# Nanobody recognition of an anti-sigma factor antagonist

The target is an anti-sigma factor antagonist from Chloroflexota.

Target sequence: MIEVNVAQQGQVAVITVVGRVDSNTASEFDASLTGVIDKGTTQIVVDLSAVNYMSSAGLRVLVSALQKVQRVSGDVRLVQPTERVQEIIEMSGMDTIFQIFSTQVAATNSYTN

Starting nanobody, numbered sequentially along the chain: QVQLVESGGGLVQAGGSLRLSCAASGFTDSILSMAWYRQAPGKEREWVAAIHSNSDFIRYADSVKGRFTISRDNAKNTVYLQMNSLKPEDTAVYYCNVYVLDPRYGLEEYWGQGTQVTVSA

In silico complex, binder last:
């Protein structure tokens, strides 16, 4: 199971994910991101600090969200991947298309700077 | 379509060298990363090395650092794995892996059929 919490901070949606993002849970993750985007939010922060595992299915969800918002000049920015998730991000090349921050504050402020 | 064809495997004595190739055809502008994995009999497939398509970013598994070198020939859209100082523990089927960013279909993952590497004592 995963837990997905959404907090709106001005024009930015901050999405905090807890647990494992794998083929069994990726659809819940996708539904949460899609729900935020469908309501018109284009500036997204995903906090990965409590994600202990990320499969290619989870990476697909992040990329799908990124592609949706980039069409309207939005972005998906990542916060504090765990050591394991950071390795997966680097090995797959996801670090070349996502901006990654150490704190939520840095990530949310990046949209104003 | 992206097609991945590995070659260069074979039988070699411990201490020897082999060079693996993975020729990718199809969408070169959409490839994000290319990587080598391996699977020994009775074990899970494990990551060996990765290289990003547009950067100098290169990473190796600890078990192969200093012995293996990954490189890419952009003109041929081919990734190489130079394997030196081979050990019997390196015996495995070696697989090429790519992640592709498709503007319509998103992130896609492709695997080659694999090439056998056997290192005799």
């Amino acid at each position: 199971m995963i837990e997905v919490n959404v907090a709106q901070q001005g024009q930015v949606a901050v999405i905090t994910v807890v647990g494992r993002v794998d083929s069994n849970t990726a659809s819940e993750f996708d539904a949460s991101l899609t729900g935020v985007i469908d309501k018109g939010t284009t500036q997204i922060v995903v906090d990965l600090s409590a994600v202990n595992y990320m499969s290619s299915a989870g990476l697909r969800v992040l990329v799908s969200a990124l592609q949706k918002v980039q069409r309207v000049s939005g972005d998906v920015r990542l916060v504090q991947p765990t050591e394991r998730v950071q390795e997966i991000i680097e090995m797959s090349g996801m670090d070349t298309i996502f901006q990654i921050f150490s704190t939520q504050v840095a990530a949310t402020n990046s949209y104003t700077n | 379509q992206v097609q991945l064809v590995e070659s260069g495997g074979g039988l070699v004595q411990a201490g020897g060298s082999l060079r693996l190739s993975c020729a990718a055809s199809g969408f070169t502008d959409s490839i994000l990363s290319m990587a080598w994995y391996r699977q020994a009999p009775g074990k899970e497939r494990e990551w060996v090395a990765a290289i990003h398509s547009n950067s100098d970013f290169i990473r190796y598994a600890d078990s192969v650092k200093g012995r293996f070198t990954i490189s890419r020939d952009n003109a041929k859209n081919t990734v190489y794995l130079q394997m030196n100082s081979l050990k019997p523990e390196d015996t495995a089927v070696y697989y090429c892996n790519v992640y592709v960013l498709d503007p319509r279909y998103g992130l896609e993952e492709y695997w080659g059929q694999g090439t056998q590497v056997t290192v005799s004592a």

All structures and binding effects described here are computed predictions, not measurements.

## 1. Mutant Y99->D

The edit Y99->D is predicted to hurt binding severely. In the template (the best design so far), Y99 of CDR3 rests against the target's helical residues S56 and S92. The aspartate mutant cannot be placed reliably on the target. A short carboxylate probably covers this patch poorly and is costly to remove from water.

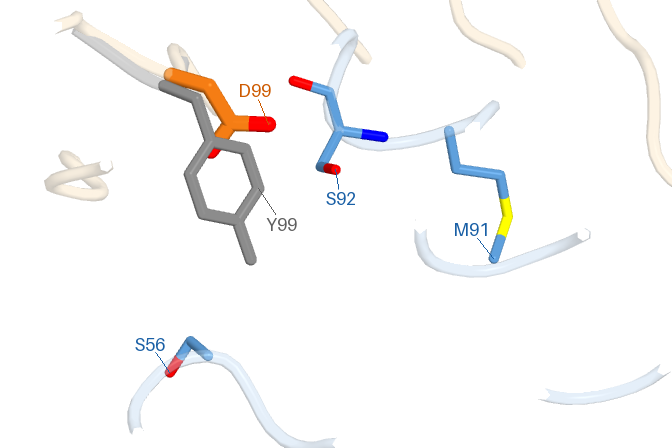
Y99->D laid onto the template's pose near target S56, M91 and S92, with the old side chain gray, the new one orange and target residues blue. Here and below, any dashes link polar atoms that lie close in one sampled model; a bond that most other predictions lack is treated as absent in the text.

## 2. Mutant A50->D

Compared with the template, A50->D is predicted to be far worse. The methyl group of A50, in CDR2, only grazes target M91, and with aspartate no dependable binding geometry emerges. The edit would put a charge beside a nonpolar methionine and near the acidic target E90, both plausible penalties.

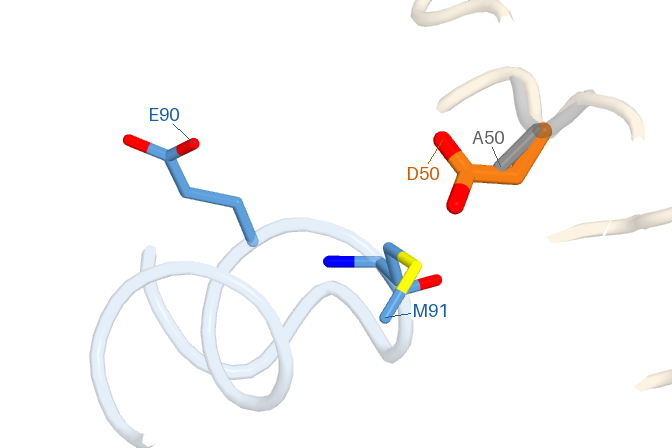
A50->D laid onto the template's pose, with target E90 and M91.

## 3. Mutant L101->P

Modeling suggests that L101->P costs the binder much of its affinity. L101 of CDR3 makes a hydrophobic contact with target I97, whereas the proline mutant has no well-defined placement. Proline shortens the side chain's reach and constrains the backbone, so lost packing, a distorted loop or both may be responsible.

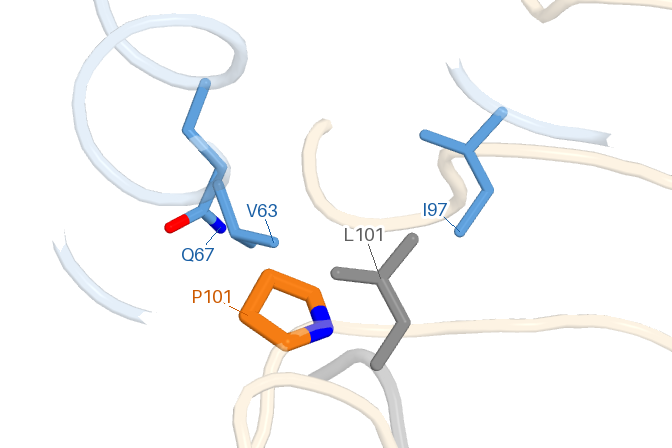
L101->P with target V63, Q67 and I97.

## 4. Mutant A50->R, G106->R

The variant combining A50->R and G106->R is expected to bind far less strongly. In the template, A50 lightly brushes target M91, and G106 of CDR3 skims target V63 and Q67. With both arginines, the arrangement of the complex becomes uncertain. Long, charged side chains may not fit where such small residues sit, but neither edit can be blamed individually.

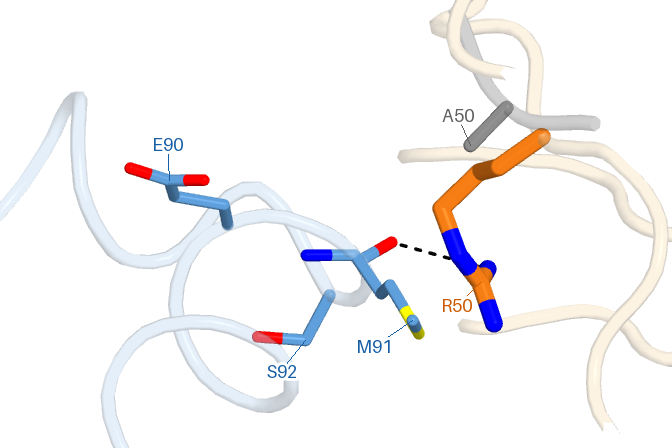
A50->R with target E90, M91 and S92.

## 5. Mutant Y99->F

When Y99->F is evaluated, it is predicted to help binding. Phenylalanine lies against target S56 and S92 just as tyrosine does, so the contacts alone do not explain the gain. Together with the aspartate result, it suggests that this site favors a nonpolar ring, perhaps because a polar group gives up water here with little in return. F99 enters the template.

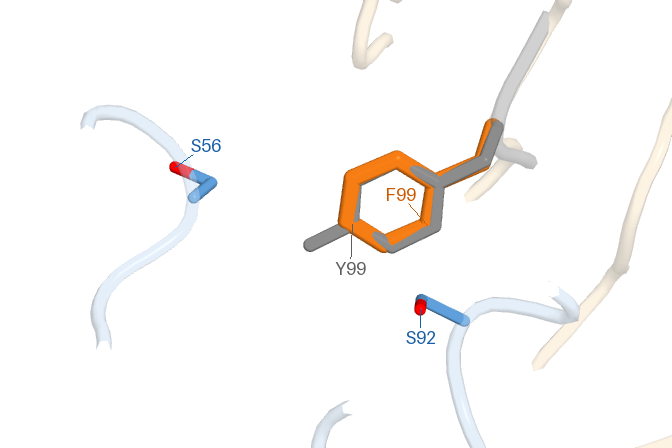
Y99->F with target S56 and S92.

## 6. Mutant N54->K, F57->W

Relative to the template, the CDR2 pair N54->K and F57->W is predicted to be better. Binder position 54 has no persistent target contact before or after. At position 57, phenylalanine leans on target E90, and the larger tryptophan reaches target M91 as well. The wider coverage may help, but the two edits are not separated, and the gain belongs to the pair. Both are carried forward.

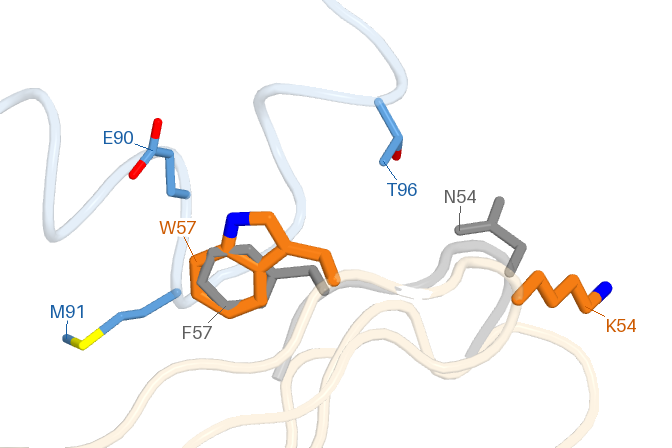
F57->W and N54->K with target E90, M91 and T96.

## 7. Mutant H52->K

With H52->K, modeling indicates that the binder loses affinity. H52 of CDR2 hydrogen-bonds to the backbone of target E90 and sits against the target's loop residue G93. Lysine gives up both interactions, although it still touches E90 and forms a salt bridge with target D95, while binder A50 settles against target M91. The new charge pair apparently does not replace the fit of the compact imidazole.

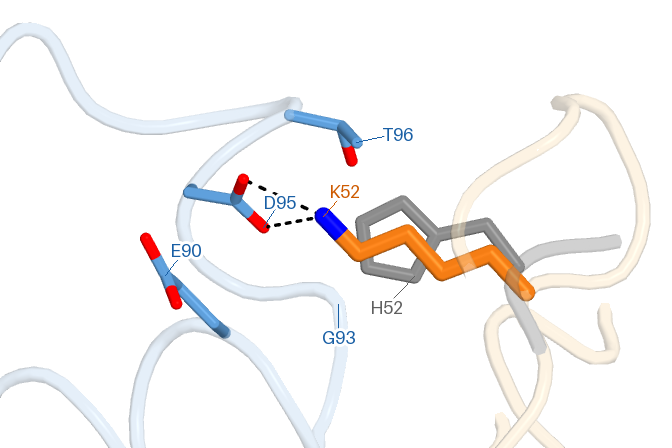
H52->K with target E90, G93, D95 and T96.

## 8. Mutant S53->I

The S53->I variant is expected to bind about as strongly as the template. Neither serine nor isoleucine makes lasting contact with the target from this CDR2 position, so the added hydrophobic surface presumably has nothing to engage. The template keeps S53.

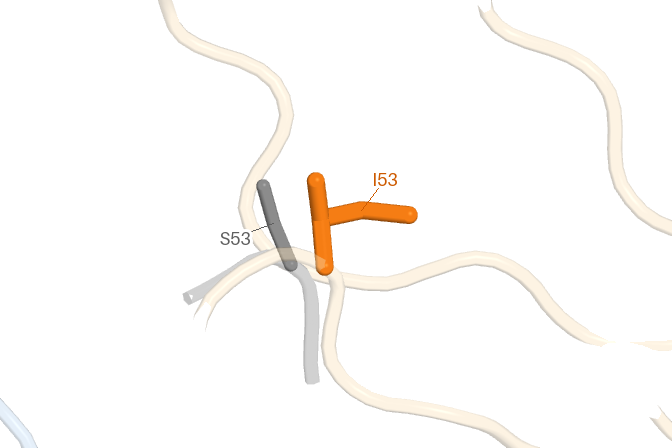
S53->I, with no target residue close enough to be drawn.

## 9. Mutant D102->N

The edit D102->N is predicted neither to help nor to hurt binding appreciably. This CDR3 residue hydrogen-bonds to target Q67 through its backbone, and asparagine preserves that bond. The negative charge therefore seems to matter little. D102 stays in the template.

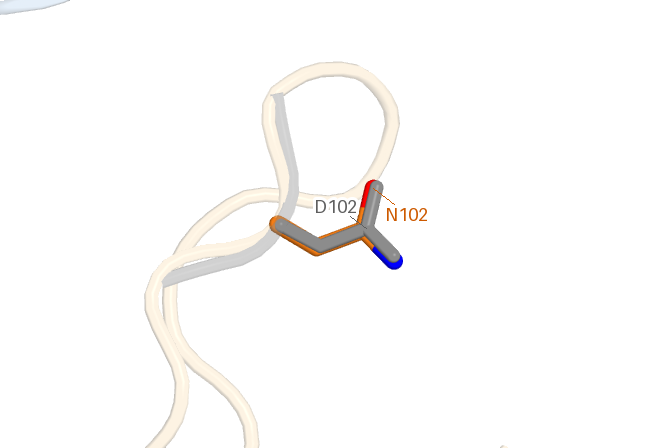
D102->N, with no target residue near enough to appear.

## 10. Mutant L107->F

Set against the template, L107->F is predicted to be worse. L107 of CDR3 nestles among target L59, R60, V63 and M94, a largely hydrophobic helical site. Phenylalanine touches the same residues and makes a backbone hydrogen bond to R60, but the bond from binder D102 to target Q67 disappears. The bigger, rigid ring may displace the neighboring stretch of the loop.

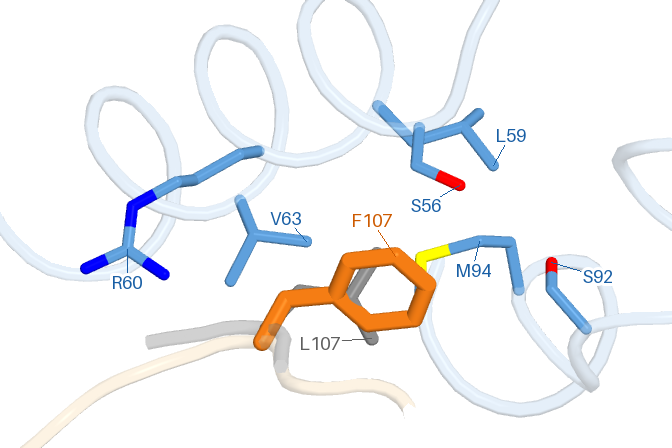
L107->F with target S56, L59, R60, V63, S92 and M94.

## 11. Mutant S33->N

Modeling suggests that the binder retains about the same affinity with S33->N. S33 of CDR1 hydrogen-bonds to the backbone of target M91 and S92 and also lies against S92. Asparagine keeps all of this except the bond to S92, and binder L32 gains a contact with target M94. Loss and gain may roughly cancel. The edit is not carried forward.

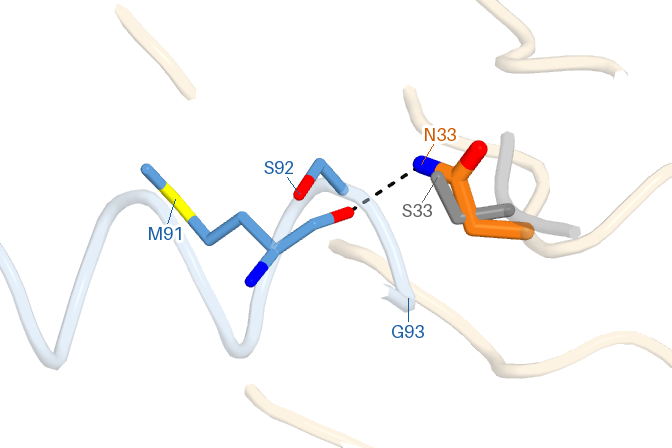
S33->N with target M91, S92 and G93.

## 12. Mutant H52->R

The H52->R variant is expected to bind less strongly. Arginine keeps histidine's hydrogen bond to the backbone of target E90 and adds a salt bridge with target D95, but it leaves target G93. In CDR1, binder L32 also loses G93, and S33 loses its bond to the backbone of target S92. As with lysine, a long cation seems to reach D95 at the expense of the close fit around G93.

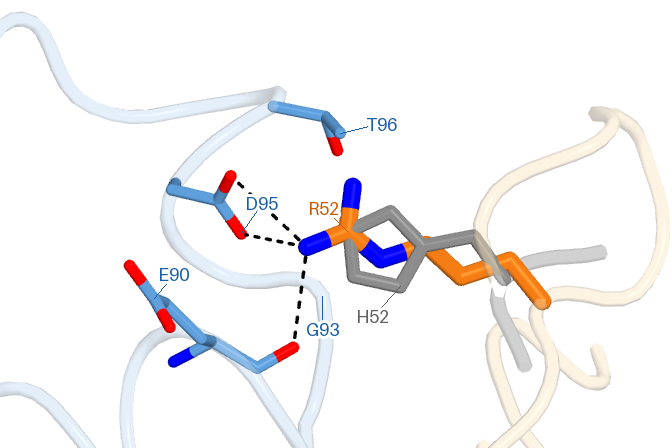
H52->R with target E90, G93, D95 and T96.

## 13. Mutant G106->L

On evaluation, G106->L is predicted to hurt binding. Glycine's slight contact with target V63 and Q67 gives way to a leucine with no regular partner. Binder Y105 now meets target Q67 and binder E109 meets target S56, but D102 loses its backbone bond to Q67. This reshuffling suggests that glycine permits a CDR3 conformation that a bulky residue disturbs.

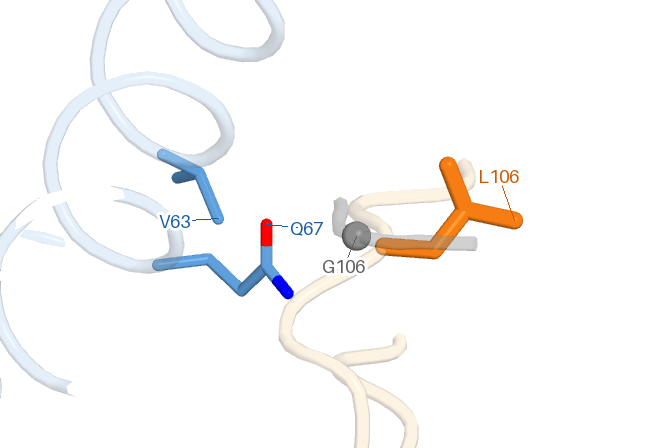
G106->L with target V63 and Q67.

## 14. Mutant W57->R

Compared with the template, W57->R is predicted to be worse. Arginine trades the ring's contacts with target E90 and M91 for a salt bridge to target D95. Elsewhere, binder R59 pairs with target E90, and binder L32 and A50 pick up target M94 and M91, respectively. These gains apparently fail to compensate for the aromatic face, perhaps because exposed salt bridges compete with water.

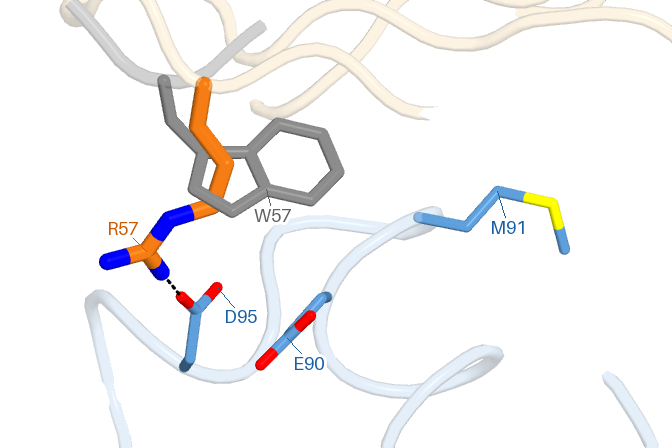
W57->R with target E90, M91 and D95.

## 15. Mutant H52->T, G106->D

Modeling points to a large loss of affinity when H52->T and G106->D are combined. The template's H52 engages target E90 and G93, and its G106 passes close to target V63 and Q67. The mutant yields no trustworthy complex. Threonine may be too short to stand in for histidine, and aspartate may disturb CDR3, but their separate effects are unknown.

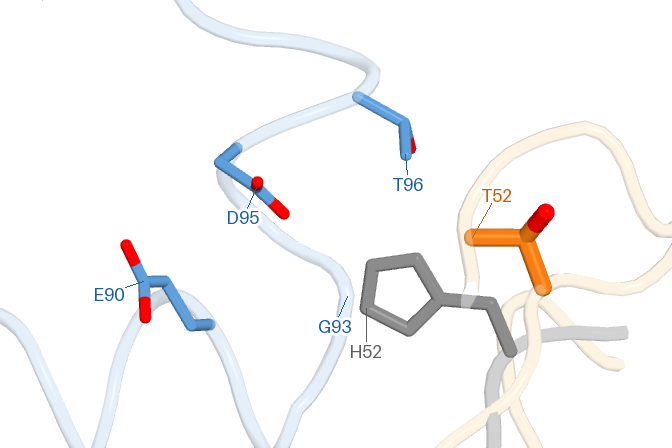
H52->T with target E90, G93, D95 and T96.

## 16. Mutant H52->Y, P103->T

The variant with H52->Y and P103->T is expected to bind far less strongly. It replaces both the histidine at target E90 and G93 and a CDR3 proline that just reaches target Q67, and its position on the target is left unresolved. Tyrosine could crowd the histidine site, while losing proline could loosen the loop. Either or both may contribute.

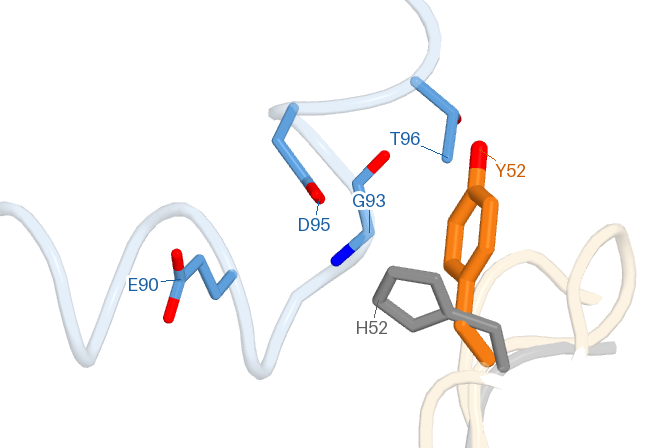
H52->Y laid onto the template's pose, with target E90, G93, D95 and T96.

## 17. Mutant W57->Y

The edit W57->Y is predicted to leave binding about the same. Tyrosine maintains the contact with target E90 but not with M91. Considered alongside arginine, this suggests that an aromatic ring against E90 matters more than the extra reach of tryptophan. The template retains W57.

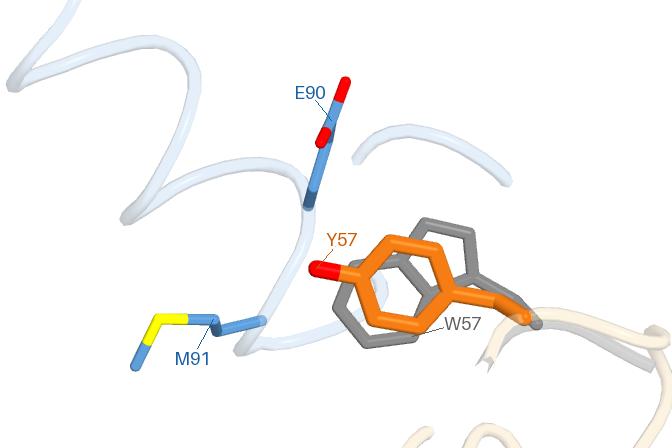
W57->Y with target E90 and M91.

## 18. Mutant D102->Y

Relative to the template, D102->Y is predicted to be better. The backbone bond to target Q67 persists, and tyrosine adds no direct contact. Elsewhere, binder A50 closes against target M91 and binder F99 reaches target L59, although binder R104 comes near the like-charged target R71. Since asparagine makes little difference, removing the charge is unlikely to be the whole explanation. Tyrosine may instead help seat the loop. The edit is kept.

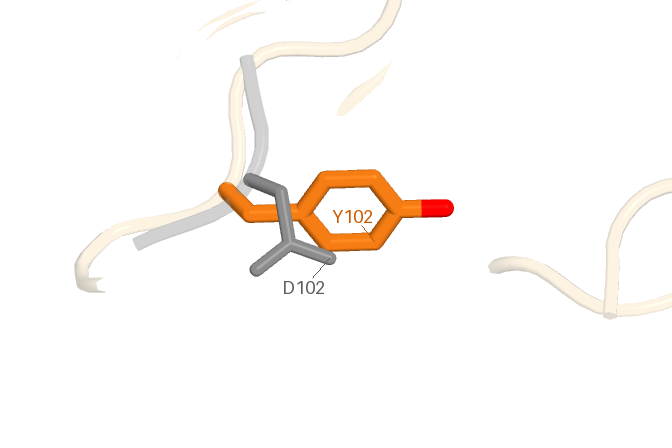
D102->Y, with no target residue within drawing distance.

## The resulting design

The best design carries N54->K, F57->W, Y99->F and D102->Y. It is predicted to bind far better than the starting nanobody, with moderate confidence in the modeled interface.

Final sequence: QVQLVESGGGLVQAGGSLRLSCAASGFTDSILSMAWYRQAPGKEREWVAAIHSKSDWIRYADSVKGRFTISRDNAKNTVYLQMNSLKPEDTAVYYCNVFVLYPRYGLEEYWGQGTQVTVSA

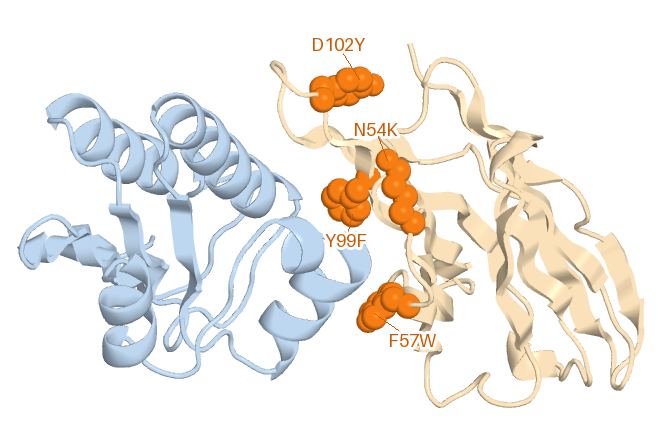
The final complex, with the target pale blue, the binder pale orange and the side chains that differ from the start as orange spheres.

## What the target wants from a binder

Along the target's E90 to G93 segment, the predictions favor close packing and hydrogen bonds to the backbone. The binder supplies these with histidine at 52, serine or asparagine at 33, and an aromatic residue at 57, where tryptophan and tyrosine fare similarly. A small A50 and the framework residue W47 lie against target M91.

On the neighboring helical surface, the predictions favor nonpolar CDR3 side chains of suitable size: F99 against target S56, L59 and S92, L101 against target I97, and L107 among target L59, R60, V63 and M94. The loop also presents its backbone to target Q67, through Y102, P103 and G106 in the final model. Tyrosine is the preferred residue of those tried at 102, apparently for indirect reasons.

The predictions disfavor aspartate at binder positions 50 and 99, proline at 101, and added bulk at 106 or 107. They also disfavor exchanging the rings at 52 and 57 for long cations, even though each such edit gains a salt bridge with target D95.